The target is the molybdopterin synthase sulfur carrier subunit from Agaricomycetes.

Target sequence: MSTSAPPEITVLYFAAASTATGLTVERVPLPSGEPLPLTSLADLLVSRHPKTNLDKVLLSSQWSVDADMVDEPEKVVLKGGEEVAVICPVSGG

Starting antibody Fv, numbered sequentially along each chain: VH: QVQLVQSGAEVKKPGASVKVSCKAFGYTFLDDLIHWVRQAPGQGLEWVGWIFPGDGATRYAQKFQGRVTMTRDTSISTAYMELSRLRSDDTAVYYCARSNLFSLLKQVSWGQGTMVTVSS VL: DIQMTQSPSSVSASVGDRVTIACQASQYIRSLLNWYQQRPGKAPQLLIYKASNLQSGVPSRFSGSGSGTDFTLTINSLQPEDFATYYCQQFLLVATTFGGGTKLEIK

Here is the predicted structure of the unmutated complex.
């Protein structure tokens, strides 16, 4: 019987978030294979990148999930397979 | 109005390199991705990669890894794609296309295309 | 890599006809699919994003449907300017893929 890997998401890092992690893309397994509230993702990402300023960067960042900007992160649950972008303002736009 | 203006046609010999430019007008260059997409004569569209001008981050299609370099000069709002070790099947029109970082799906502005011909 | 298969590769139709074009993904992509129109000698233009959303300025005779792996572009009441090649694209930013295209020709 083929063992399925834990569900995972793909995180894309831009601007200061990319600088903080040293990555442009990271595959992130969901803890315990259970759905993850988007409001819990910041702590998960920070725990994967200790000794960086990612915690501060994420405080000023927005999320995009599957190319949609998230207005209300508390209403979003990640089930695996999503593409999540960490978007830091780089201009006043 | 948003506009992407590309450099002119190039004729190259096999083994050479080409660098195509894409100058952006009408939006904040740092805010949006620039994709590069090519189309060989009579063929379909093929994604080459993207660059984020805000930090210079890039992502390349696997087929082009090791041969393509995407860069930008933020002082003149210009993105570049350099393809090395050219061969005849690299003959194509190369397009740049903008996608809004906050709506990552939409490649909403395209350059006019740059014909690159690789022949002996 | 996700492969995108378009069918038919070409279709002949008359002004006023209704045409449907299919696109199939090799893996489940939810609704992360765009449709483009390309006229000869021109750059592609976005028609439909996220499977069913009409891009601003695109005539309402264009529509998209589908989710998962099977997607359809429909053009109602073809106009002379609609004779072009149409491409689908799945758009995961880690790797994006275009379909092979469908050429719509005047009968």

All structures and binding outcomes here are computed predictions, not measurements.

## Mutant 1

Heavy-chain F102S with light-chain R30H is predicted to strongly disfavor binding relative to the starting design, which is retained. Heavy-chain Phe102 lies against target Met69 and Ile87, while light-chain Arg30 forms a salt bridge with target Asp66 and a hydrogen bond to the target Gly81 backbone. The mutant cannot be placed reliably on the target. Serine offers much less packing surface, and histidine is shorter than arginine and mostly uncharged, so either replacement could be responsible.

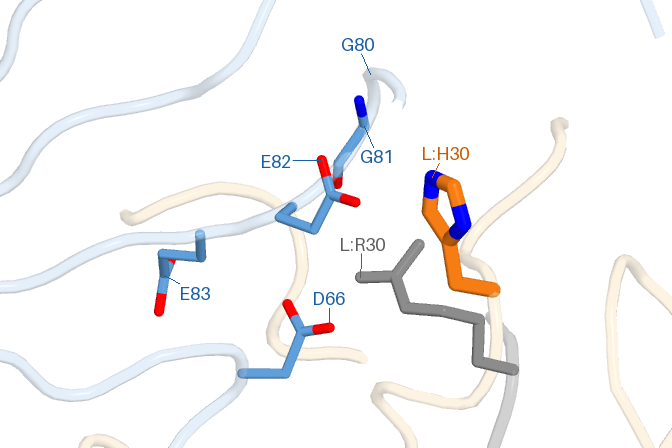
Light-chain R30H near target Asp66 and Gly81, with the old side chain gray, the new one orange and target residues blue. Dashes in these pictures mark polar contacts in a single prediction; only those that persist from model to model count as bonds in the text.

## Mutant 2

Modeled here are heavy-chain F102R and light-chain L92S and V94T, which together appear to enhance binding and are carried forward. Heavy-chain Arg102 keeps the contact with target Met69, though in this model not with Ile87. Light-chain Ser92 hydrogen-bonds to target Glu83, which leucine only rested against. Light-chain Thr94 also bonds to Glu83, whereas valine did so through its backbone and touched target Val25. Small hydroxyl side chains plausibly suit the glutamate's carboxylate, but the three contributions cannot be separated.

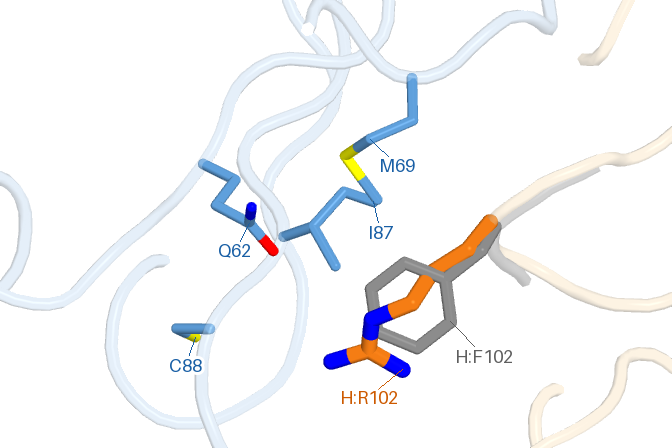
Heavy-chain F102R with target Gln62, Met69, Ile87 and Cys88.

## Mutant 3

Judged against the best design so far, heavy-chain F52V with light-chain L32H confers diminished predicted binding, and neither is kept. Heavy-chain Val52 still meets target Phe14 but has no aromatic ring to set against it. Light-chain His32 exchanges leucine's packing against target Asp66 for hydrogen bonds to that residue's backbone and to target Asp68. Other contacts shift: heavy-chain Arg102 gains a bond to the target Cys88 backbone, for example, and light-chain Arg30 loses its bond to target Gly81. The added polar contacts may not compensate for poorer packing at the replaced positions.

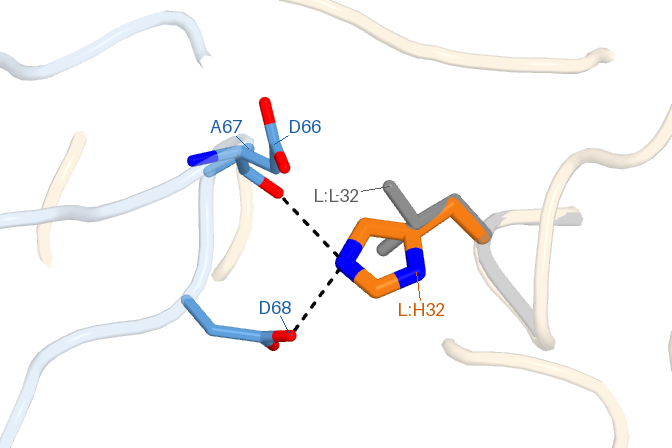
Light-chain L32H with target Asp66, Ala67 and Asp68, the old binder overlaid on the new pose.

## Mutant 4

In this model, heavy-chain A57G and K106Q appear to leave the antibody better at binding, and both enter the best design so far. Heavy-chain position 57 only grazes target Thr24, whether alanine or glycine. Heavy-chain Lys106 has no persistent target contact, and Gln106 just reaches target Asp68. These marginal contacts do not explain the gain.

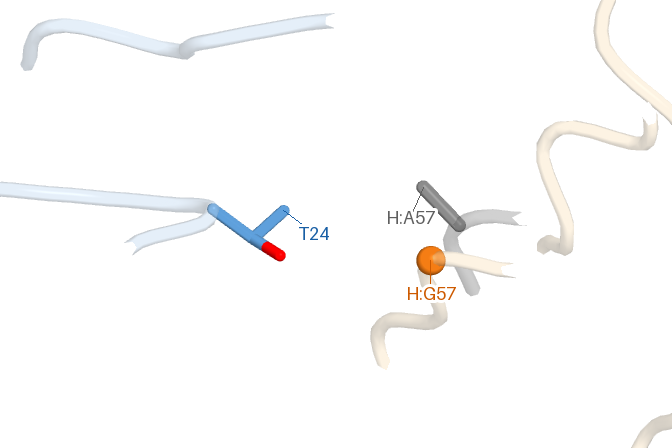
Heavy-chain A57G with target Thr24.

## Mutant 5

The antibody is modified through heavy-chain D55F and light-chain K50H and L93K, and its predicted affinity falls sharply. No dependable bound arrangement emerges, and the set is discarded. Before replacement, heavy-chain Asp55 contacts target Ala15 and hydrogen-bonds to its backbone. Light-chain Lys50 forms a salt bridge with target Asp68, and light-chain Leu93 rests on target Leu12 while its backbone bonds to target Glu83. Removing a hydrogen-bond acceptor, weakening a charge pair and putting a charge beside leucine could each contribute.

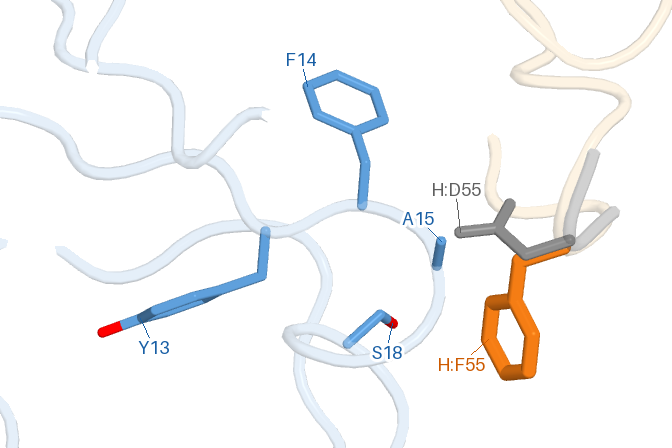
Heavy-chain D55F overlaid on the earlier design's pose, with target Tyr13, Phe14, Ala15 and Ser18.

## Mutant 6

Light-chain L32D, within CDR-L1, is predicted to disfavor binding and is not kept. Leucine sits against target Asp66, whereas aspartate scarcely reaches it, and light-chain Lys50 loses its packing with target Asp68. A carboxylate is probably repelled by these acidic residues. Mutant 3 also gives up this leucine, and both results fit a preference for nonpolar packing here.

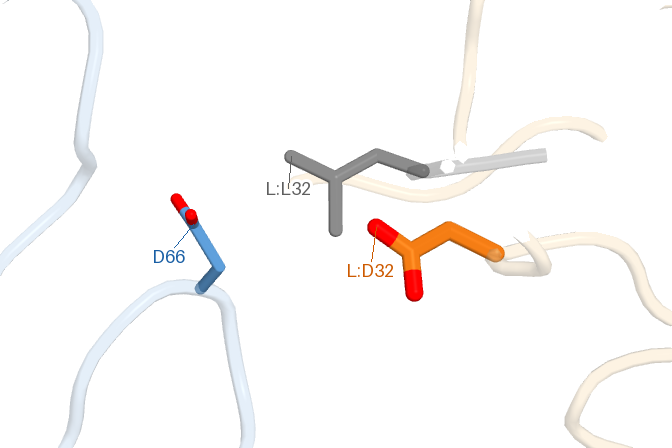
Light-chain L32D with target Asp66.

## Mutant 7

The replacement modeled is heavy-chain L105G, and it appears to leave binding essentially unaffected. This CDR-H3 leucine contacts target Ala67, while glycine makes no lasting contact. The interaction seems dispensable, perhaps because heavy-chain Leu104 and light-chain Phe91 also cover that alanine. The best design so far keeps its leucine.

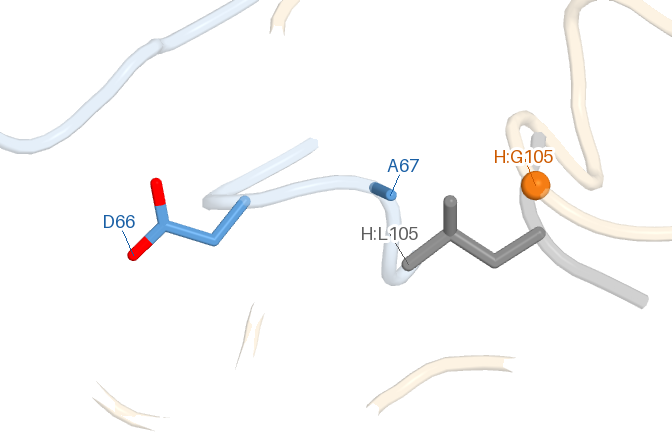
Heavy-chain L105G with target Asp66 and Ala67.

## Mutant 8

Compared with the best design so far, heavy-chain L104W confers no clear change in predicted binding and is not adopted. Tryptophan preserves leucine's contact with target Ala67 and extends to target Ala85, while light-chain Lys50 ceases to pack against target Asp68. The site seems to accommodate a larger hydrophobic group without net benefit.

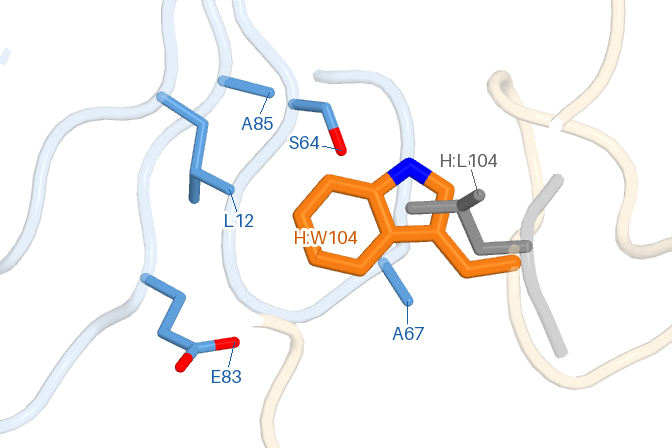
Heavy-chain L104W with target Leu12, Ser64, Ala67, Glu83 and Ala85.

## Mutant 9

In the model, light-chain F91T appears to leave the antibody worse at binding, so phenylalanine stays. Its ring in CDR-L3 lies against target Ala67, whereas the shorter threonine holds no stable target contact. The hydrogen bond between light-chain Thr94 and target Glu83 also disappears, suggesting that the ring both supplies packing and helps position its loop.

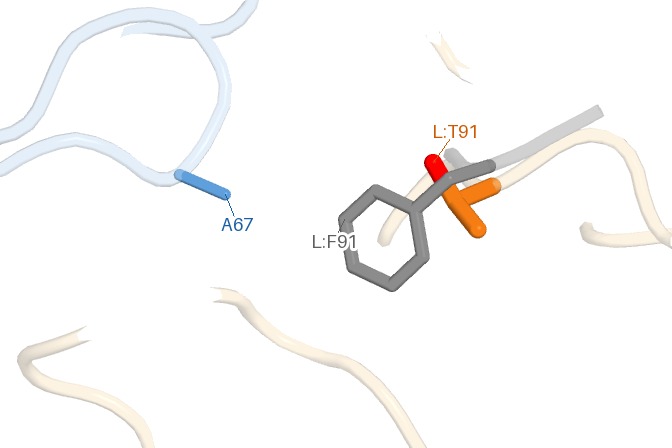
Light-chain F91T with target Ala67.

## Mutant 10

With heavy-chain T58G and light-chain S92Y, computed affinity falls, and neither replacement is retained. Heavy-chain position 58 only brushes target Thr24 before and after. Light-chain Tyr92 leans on target Glu83 without making serine's hydrogen bond, much as the original leucine does. Elsewhere, heavy-chain Arg59 gains packing with target Val25, and light-chain Lys50 loses packing with target Asp68. The missing hydrogen bond is a plausible cause, although glycine may also loosen CDR-H2.

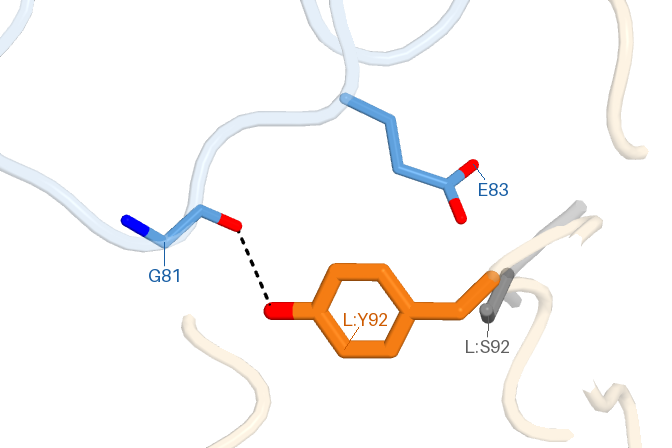
Light-chain S92Y with target Gly81 and Glu83.

## Mutant 11

Heavy-chain V108P, within CDR-H3, is predicted to favor binding and joins the best design so far. Neither valine nor proline makes sustained contact with the target, so the effect is presumably indirect. Light-chain Lys50 gains a hydrogen bond to the target Asp66 backbone and loses packing with target Asp68, while keeping that salt bridge. Proline restricts backbone motion and may hold CDR-H3 in a shape that suits the interface.

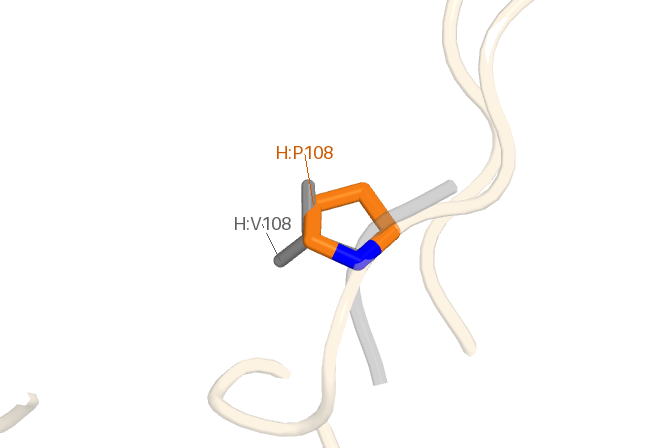
Heavy-chain V108P, with no target residue near enough to be drawn.

## Mutant 12

Modeled in this case is heavy-chain T58H, which appears to leave binding about the same, and threonine is retained. Both side chains make only glancing contact with target Thr24, consistent with a peripheral position where histidine finds no new partner.

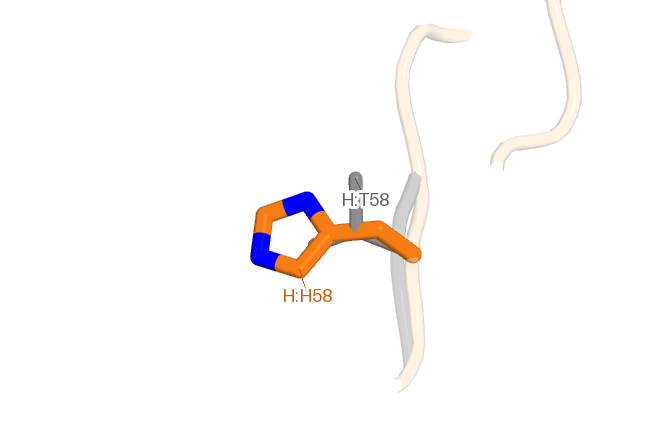
Heavy-chain T58H, with no target residue near enough to be drawn.

## Mutant 13

Against the best design so far, heavy-chain L104T confers weaker predicted binding and is set aside. Leucine's packing with target Ala67 dwindles to a faint touch, and heavy-chain Arg102 loses a hydrogen bond that it makes to target Gln62 in the parent design. Since leucine and tryptophan perform similarly, position 104 probably needs a sizable hydrophobic side chain, which may also support the nearby arginine.

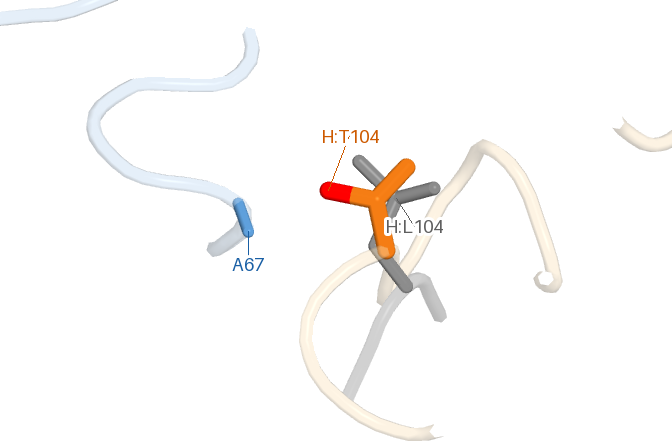
Heavy-chain L104T with target Ala67.

## Mutant 14

As modeled, heavy-chain L33S and L101Y appear to leave the antibody far worse at binding, and both are discarded. The two leucines contact target Phe14, and heavy-chain Leu101 also meets target Ile87. The mutant's position on the target is too uncertain to assign contacts. Serine may uncover this hydrophobic patch and tyrosine may crowd it, but neither replacement is tested alone.

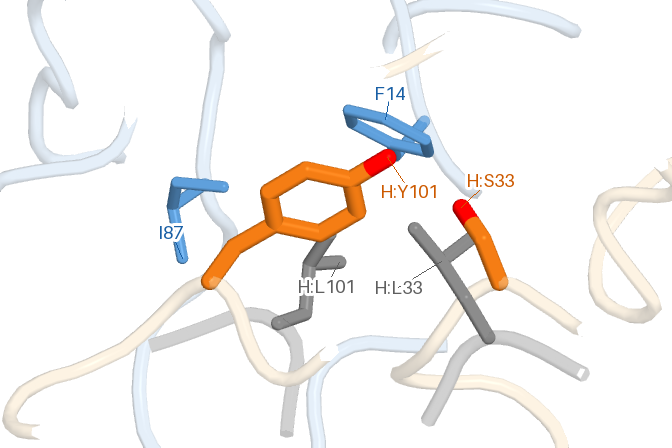
Heavy-chain L101Y and L33S with target Phe14 and Ile87.

## Mutant 15

The antibody is modified through heavy-chain T28N, R102Y and L105G, and its predicted affinity falls, so none is kept. In the best design so far, heavy-chain Arg102 lies along target Met69, Ile87 and Val90 and hydrogen-bonds to target Gln62 and the Cys88 backbone. Tyrosine preserves the packing but makes neither bond. Heavy-chain Asn28 loses threonine's faint contact with target Ser91, heavy-chain Gly105 gives up target Ala67, and light-chain Lys50 regains packing with target Asp68. Because L105G alone is neutral in an earlier background, the lost arginine bonds are the likeliest cause, though T28N may contribute.

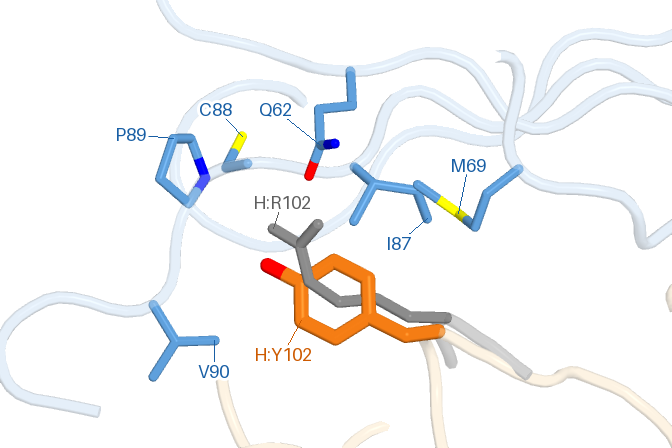
Heavy-chain R102Y with target Gln62, Met69, Ile87, Cys88, Pro89 and Val90.

## Final design

Mutant 11 is the best overall, with a confidently modeled interface and far better predicted binding than the start. It carries heavy-chain A57G, F102R, K106Q and V108P, and light-chain L92S and V94T.

Final sequence: VH: QVQLVQSGAEVKKPGASVKVSCKAFGYTFLDDLIHWVRQAPGQGLEWVGWIFPGDGGTRYAQKFQGRVTMTRDTSISTAYMELSRLRSDDTAVYYCARSNLRSLLQQPSWGQGTMVTVSS VL: DIQMTQSPSSVSASVGDRVTIACQASQYIRSLLNWYQQRPGKAPQLLIYKASNLQSGVPSRFSGSGSGTDFTLTINSLQPEDFATYYCQQFSLTATTFGGGTKLEIK

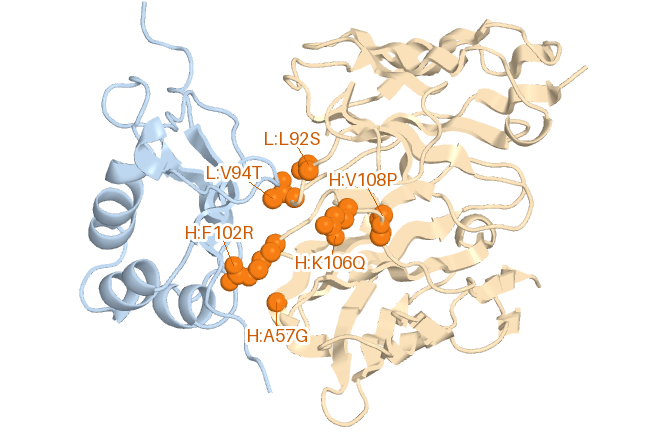
The whole final complex, with the target pale blue, the antibody pale orange and side chains that differ from the start as orange spheres.

## What the predictions favor

The predictions favor nonpolar cover over target Phe14 and Ile87, provided by heavy-chain Leu33, Trp50, Phe52 and Leu101, and over target Leu12, met by light-chain Leu93. This rests on contacts and combined replacements, with Trp50 untested. Single replacements give firmer support for bulky hydrophobic side chains at heavy-chain 104 and light-chain 91, both against target Ala67, and for leucine over aspartate at light-chain 32.

Around these patches, the favored designs place light-chain Arg30 and Lys50 opposite target Asp66 and Asp68, small hydroxyl side chains at light-chain 92 and 94 beside target Glu83, and heavy-chain Asp55 at the target Ala15 backbone. Arginine at heavy-chain 102 supplies both packing and hydrogen bonds, and proline at heavy-chain 108 appears to help indirectly. Heavy-chain 105 tolerates glycine, and heavy-chain 58 tolerates histidine.

The predictions argue against negative charge near target Asp66, small polar residues at heavy-chain 104 or light-chain 91, and combinations that disturb the salt bridges or the cover over target Phe14.